Target, a DUF86 domain-containing protein from bacteria: MKKDRDYIMFLEDIFESAKNIEEYTRGFSEIKFCSNEQVNDAVMRRFEIIGEATKHIPVKIKRKYPKIAWKKMAGMRNVLIHEYFGVNKDKLWKTIKEDVPDLKNKVAKILKEIDKGNKAKKLI

Starting design, a minibinder of 65 residues: GPTPEEVLEIGRQAYASGDPDRMRAAGKQMAQVLYEMEESEDPDVDWELMDAYTDLLFEIIAALQ

Co-folded model of the target and the binder:
């Protein structure tokens, strides 16, 4: 039976994937990103992980952190769909440059709060 | 226009038909609706509906290979 530890691991997957997207695209222009198939594929894989992991975060936790754009994060794996059908050609790079750093920083704060709480329980 | 639930049903019927032209048209319509749900400022998230869209759209993409 899966418990509190499972959602923490999904938060860690989100954080790690967001960090990887930043690393993969560091120093890239939009033109360079769109022309680099290997980096594009790597970023798309990280979007899939973020979207899937977000589905596993309990509603109770999402309500505790309402400033995080959980709906947008859940939709990140849908980038592959949007690319295929040509629905949102101009939003991909903006998501990488604006949304990914924001979600990374907010998830890092949650993970730090959880870690502090666990250490406090052990000391008591 | 049609509700997101009605568009999902259009997609299901298109997929069941096996008709590539119907699947492409319904797929594009569904992808637009899914994008609008992602960008909506409505704080209530219908995760189940979004998942149903995503799952069916990947099936349609696979069928159109």
């Amino acid at each position: 039976m899966k418990k509190d530890r499972d959602y923490i691991m999904f938060l860690e997957d989100i954080f790690e994937s967001a960090k990887n997207i930043e690393e993969y695209t560091r120093g890239f222009s939009e033109i360079k990103f769109c022309s680099n198939e290997q980096v594009n594929d790597a970023v798309m894989r990280r979007f899939e992980i973020i979207g899937e992991a977000t589905k596993h975060i309990p509603v109770k936790i999402k309500r505790k952190y309402p400033k995080i754009a959980w709906k947008k994060m859940a939709g990140m794996r849908n980038v592959l769909i949007h690319e295929y059908f040509g629905v949102n050609k101009d939003k991909l790079w903006k998501t990488i440059k604006e949304d990914v750093p924001d979600l990374k920083n907010k998830v890092a704060k949650i993970l730090k709060e959880i870690d502090k709480g666990n250490k406090a329980k052990k000391l008591i | 226009g049609p509700t997101p639930e009605e568009v999902l049903e259009i997609g299901r019927q298109a997929y069941a038909s096996g008709d590539p032209d119907r699947m492409r048209a319904a797929g594009k319509q569904m992808a637009q609706v899914l994008y609008e749900m992602e960008e909506s400022e409505d704080p209530d998230v219908d995760w189940e509906l979004m998942d149903a869209y995503t799952d069916l759209l990947f099936e349609i993409i696979a069928a159109l290979q």

The site is a largely helical surface of the target, met by the binder's second and third helices and the loop between them. At one end, binder A31, L57, F58, I61 and L64 cover a hydrophobic patch formed by target L80, I81, Y84 and F85. In the middle, binder E38 hydrogen-bonds to target N78 and H82, and binder T54 to target N78. Binder D51 and D55 form salt bridges with target K55 and R77, respectively, and the loop backbone hydrogen-bonds to target K71. All structures, and the effects of all edits, are computed rather than measured. Edits are made to the binder, and each mutant is built on and compared with the baseline, the best design up to that point.

For the T54Y mutant, we expect weaker binding than for the starting design. On helix 3, the threonine hydrogen-bonds to target N78 and rests against I81. Tyrosine touches target R77, N78 and I81 but lacks that bond, and helix 2 loses contacts with target H82 and V87. In these surroundings, the ring may be too bulky to let both helices settle.

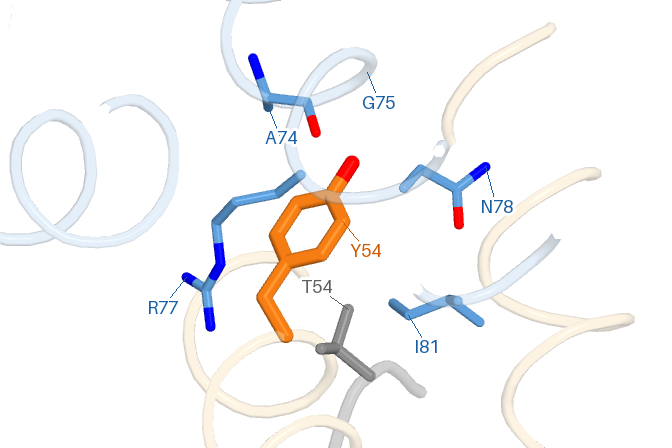
T54Y beside target R77, N78 and I81, with the old side chain in gray, the new one in orange and target residues in blue. These views use one predicted model apiece and draw its polar contacts as dashes; the discussion ignores those that don't recur across predictions.

Applied to this binder, Q32H is predicted to benefit binding. The glutamine, on helix 2, only grazes target V87, whereas histidine packs against it. A flat ring plausibly covers this nonpolar loop residue better, outweighing the contact lost between binder Y35 and target K91. Q32H enters the baseline.

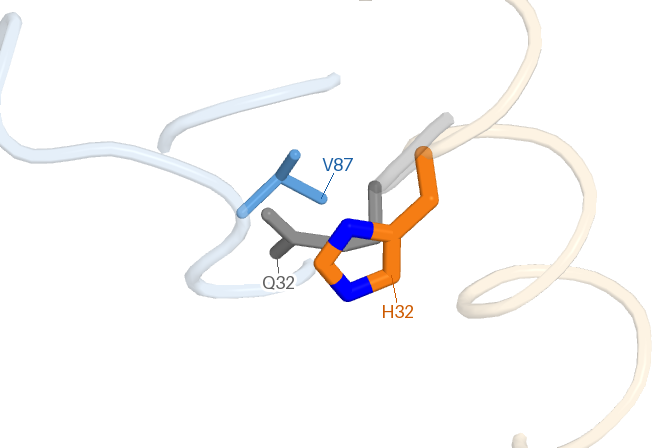
Q32H beside target V87.

With Y15F, E38Y and T54Y together, the binder is predicted to underperform the baseline. Position 15, on helix 1, has no lasting target contact with either side chain. Binder Y38 trades the glutamate's hydrogen bonds for a backbone bond to target K71 and packing along K71, K72 and G75. Binder Y54 spreads over target A74, R77, N78 and I81, keeping a bond to N78. Elsewhere, binder W47 changes partners and D51 loses its salt bridge to target K55. The lost polar contacts may matter, but no single edit can be blamed.

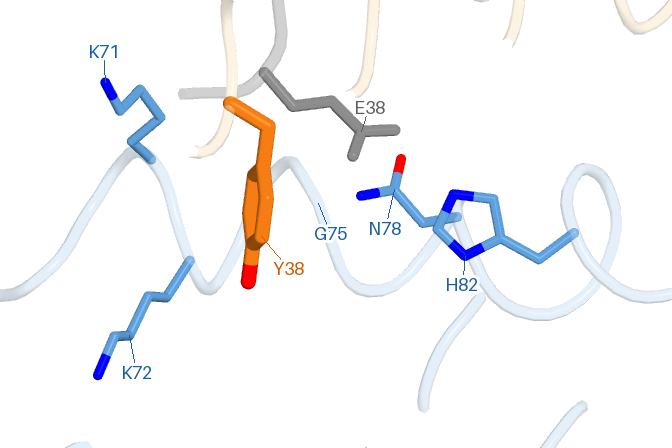
E38Y with target K71, K72, G75, N78 and H82.

The T54Y mutant, now carrying H32, looks in prediction like a worse binder than the baseline. As before, the ring reaches target R77 but gives up the hydrogen bond to N78, and binder L34 parts from target H82. The histidine evidently does not help accommodate it.

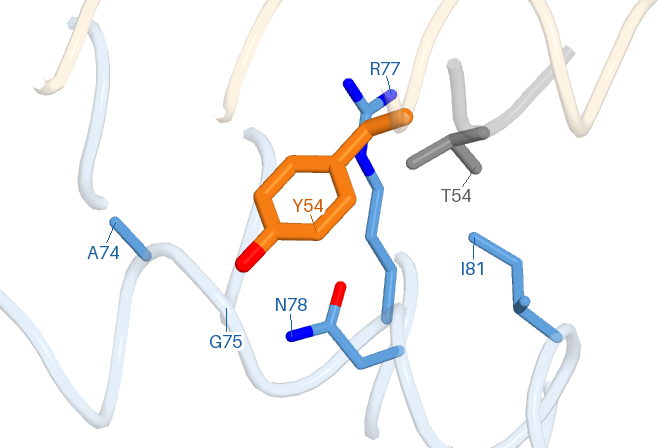
T54Y with target A74, G75, R77, N78 and I81.

The combination E38D, E41H and P43K leaves predicted affinity about as it is. Aspartate retains the hydrogen bonds to target N78 and H82, suggesting that a shorter carboxylate can serve the same role. In the binder's loop, E41 brushes target K71 and P43 lies against target R63, while neither replacement has a steady partner. These peripheral contacts appear dispensable, and the baseline is unchanged.

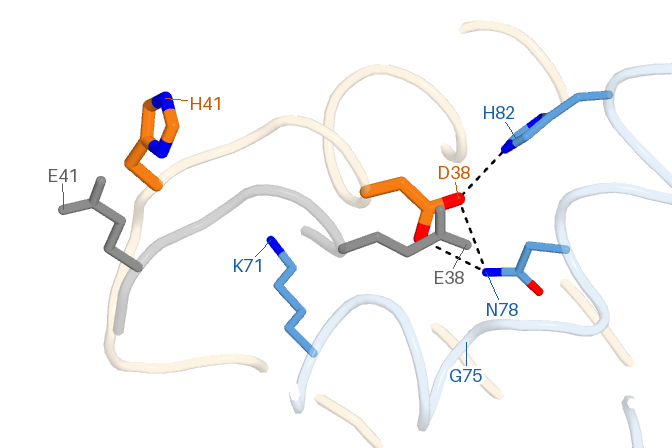
E38D and E41H near target K71, G75, N78 and H82.

For the F58Q mutant, we expect binding on par with the baseline's. The phenylalanine, on helix 3, contacts target R77, L80 and I81, of which glutamine keeps only I81. Helix 2 meanwhile gains contacts, including a salt bridge from binder E39 to target K72, which may offset the loss of the ring. The edit is not adopted at this step.

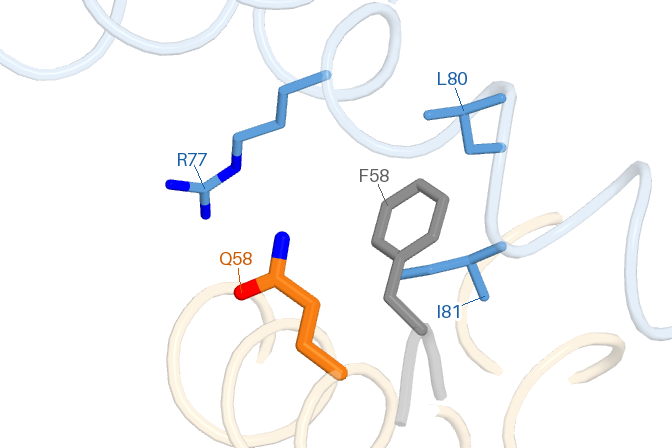
F58Q beside target R77, L80 and I81.

Applied together, E39Q, V45W and M50Y are predicted to be detrimental to binding. Binder Q39 replaces a marginal contact with target K72 by a hydrogen bond to K91, and binder W45 leans on target K71 as valine does. Whereas binder M50 has no regular partner, Y50 bonds to target N78 and the backbone of A74 and G75. Binder T54 loses its own bond to that asparagine, so the new bonds may come partly at the expense of an existing one. The three effects cannot be separated.

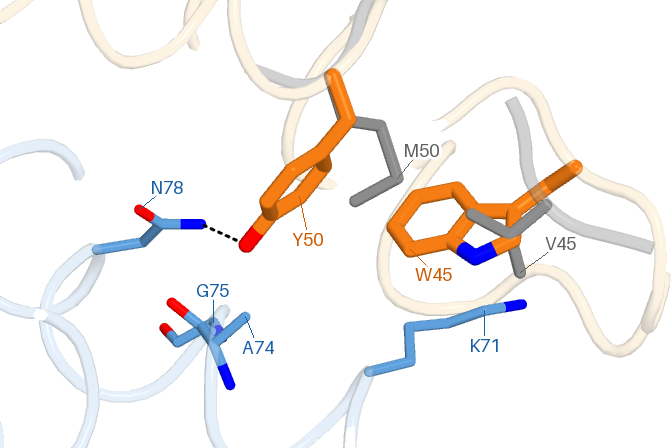
M50Y and V45W near target K71, A74, G75 and N78, with the old binder superposed on the new pose.

With E38R, the binder is expected to underperform the baseline. Arginine at this helix 2 position abandons the hydrogen bonds to target N78 and H82, instead lying against target K72 and bonding to its backbone. A long, positively charged side chain probably suits this lysine-rich stretch poorly, and it leaves the middle of the site less well covered.

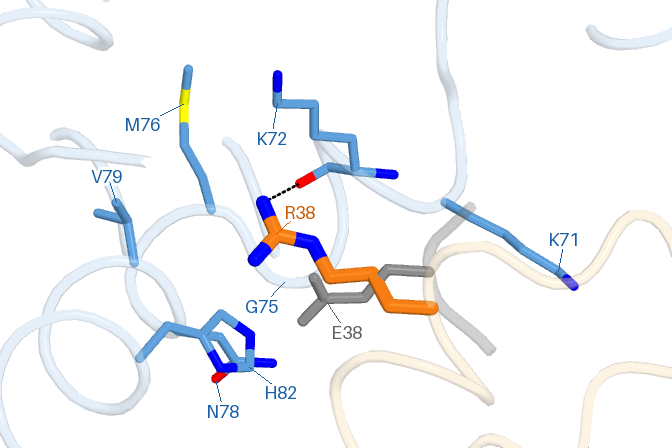
E38R with target K71, K72, G75, N78 and H82.

The L57Y mutant looks, as modelled, like a far worse binder than the baseline. The leucine, on helix 3, sits against target I81 and F85 in the hydrophobic patch. The mutant cannot be placed reliably on the target, so its contacts are unknown. A likely explanation is that this spot has no room for a larger ring with a polar hydroxyl.

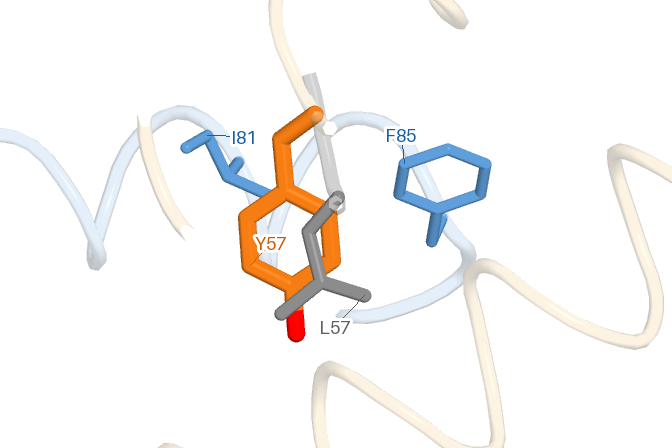
L57Y beside target I81 and F85.

The combination E38Y, T54Y and F58Q improves predicted affinity. Binder Y38 gives up the glutamate's hydrogen bonds and lies along target K71, A74, G75 and N78, where the small alanine and glycine leave space for a ring. Binder Y54 drops the bond to target N78 and covers R77 and I81, both previously touched by binder F58, while Q58 hardly reaches the target. Binder M37 gains a backbone bond to target K71, and binder D51 a salt bridge to target R77.

Alone, T54Y is unfavorable and F58Q neutral, and the two tyrosines fare poorly alongside Y15F with F58 still present. The edits therefore seem interdependent. Perhaps removing the ring at 58 makes room for one at 54, a helical turn away. All three join the baseline.

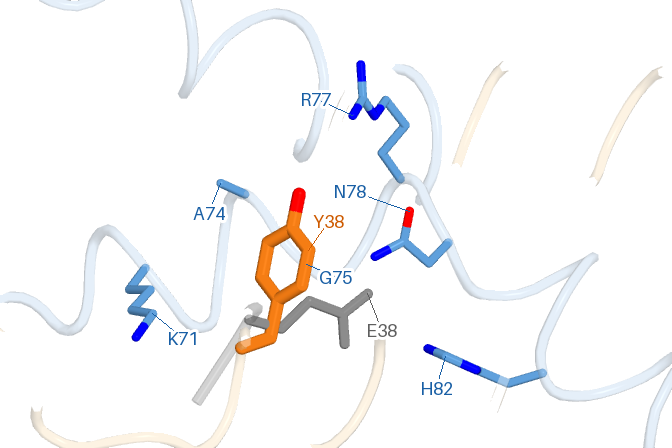
E38Y with target K71, A74, G75, R77, N78 and H82.

For the Y54I mutant, we expect much weaker binding than for the new baseline. Isoleucine still touches target R77 and I81 and adds N78, so the contacts alone do not explain the drop. With F58 gone, a short branched side chain may be unable to cover this surface as a broad ring does.

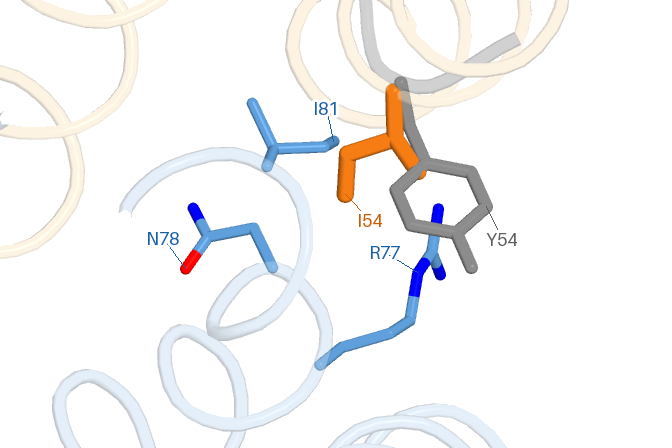
Y54I beside target R77, N78 and I81.

Applied to this baseline, L57Y is again predicted to be severely detrimental to binding. Leucine packs between target I81 and F85, while tyrosine yields no trustworthy arrangement of the complex. Removing the neighboring phenylalanine from the binder has apparently made position 57 no more accommodating.

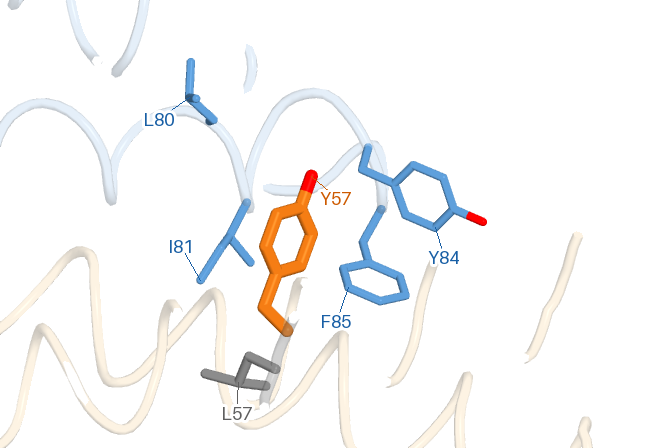
L57Y with target L80, I81, Y84 and F85.

With L34T, the binder is predicted to underperform the baseline by a wide margin. The leucine, on helix 2, rests on target N78, and threonine keeps that contact and adds a hydrogen bond. The surrounding contacts rearrange, however: despite some new ones, binder A31, Y35 and Y38 lose target F85, V87 and A74, respectively. Leucine's nonpolar bulk may set how the helix sits, a role that an extra hydrogen bond does not replace.

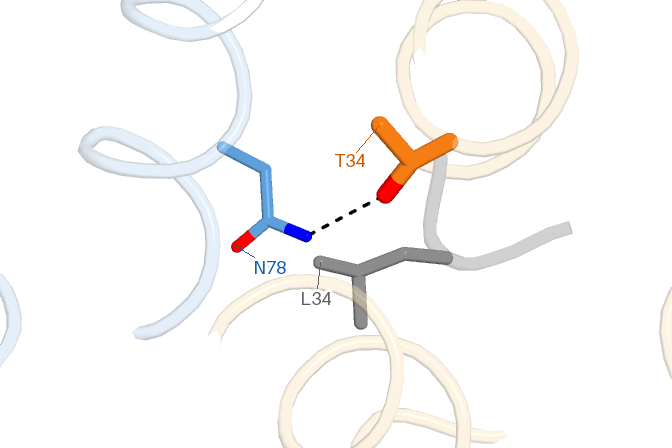
L34T beside target N78.

The W47D mutant looks in prediction like neither a better nor a worse binder than the baseline. The tryptophan, early in helix 3, touches target A74, whereas aspartate has no persistent contact. Binder V45 also leaves target K71, and binder Y35 gains a hydrogen bond to target N88. The large ring seems to contribute little here, although the baseline retains it.

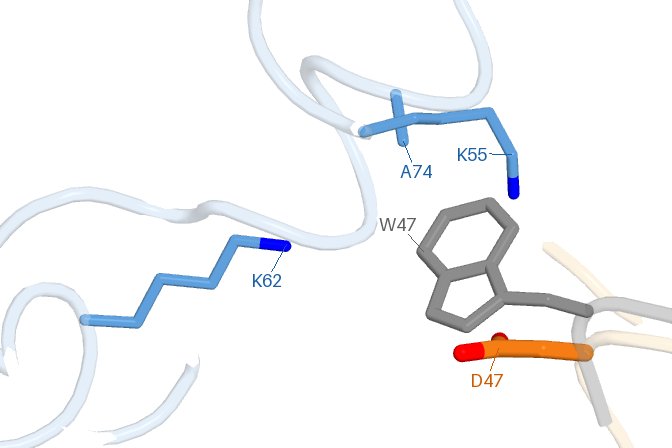
W47D near target K55, K62 and A74.

The edit M50A improves predicted affinity. The methionine, on helix 3, only skims target K71 and R77, and alanine skims R77 alone. The gains lie elsewhere: binder S40 and the backbone of D42 add hydrogen bonds to target K71, and binder Y35 reaches target K89. A smaller side chain may let the loop settle around K71, which is compatible with the poor showing of the mutant containing M50Y. M50A is carried forward.

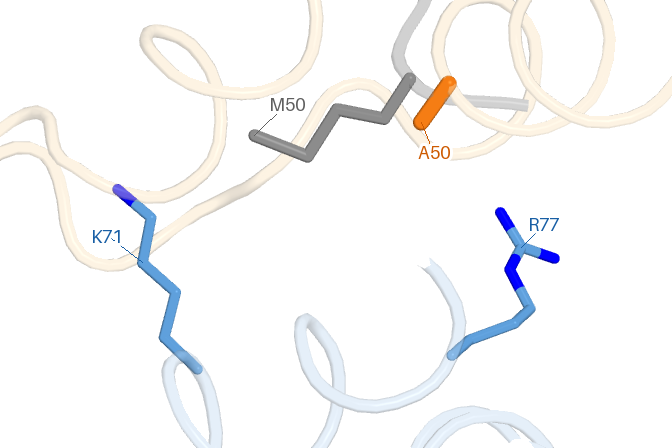
M50A near target K71 and R77.

For the Y54F mutant, we expect binding comparable to the baseline's. Phenylalanine covers target R77 and I81 just as tyrosine does, although binder Y35 loses target K89. Together with Y54I, this suggests that the ring matters and its hydroxyl is optional. The baseline keeps Y54.

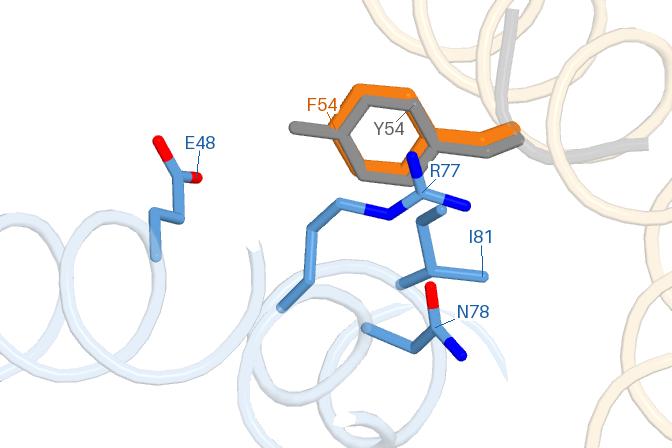
Y54F with target E48, R77, N78 and I81.

The best design overall carries Q32H, E38Y, M50A, T54Y and F58Q. It is predicted to bind far better than the starting design, and its interface is modelled with confidence.

Final sequence: GPTPEEVLEIGRQAYASGDPDRMRAAGKQMAHVLYEMYESEDPDVDWELADAYYDLLQEIIAALQ

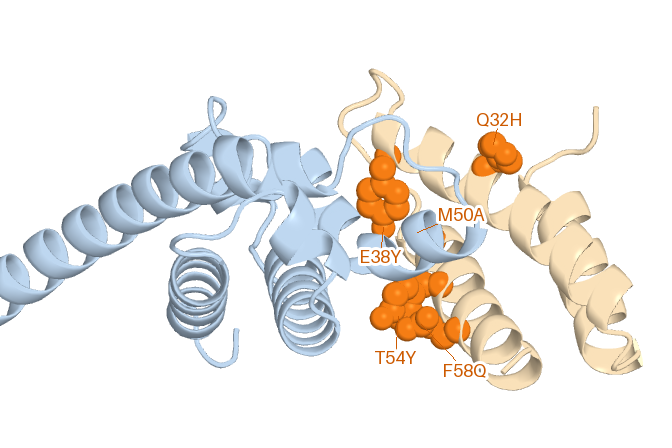
The final complex, with the target in pale blue, the binder in pale orange and side chains that differ from the start as orange spheres.

The predictions favor a binder that lays well-fitted nonpolar and aromatic side chains along the target from K71 to V87. Leucine is preferred at binder position 57, against target I81 and F85, and at position 34, against target N78 and H82. Binder A31, I61 and L64 complete the hydrophobic cover, though they are untested, and histidine at 32 extends it to target V87. In the middle, the favored arrangement combines binder Y38 over target A74 and G75, an aromatic ring at 54 over target R77 and I81, and glutamine at 58, best introduced as a set. A small residue at binder position 50 accompanies closer hydrogen bonding between the loop and target K71, while binder D51 pairs with target K55 and R77. Binder positions 41, 43 and 47 appear tolerant. The changes to avoid are tyrosine at 57, threonine at 34, arginine at 38, isoleucine in place of the ring at 54, and tyrosine at 54 while F58 remains.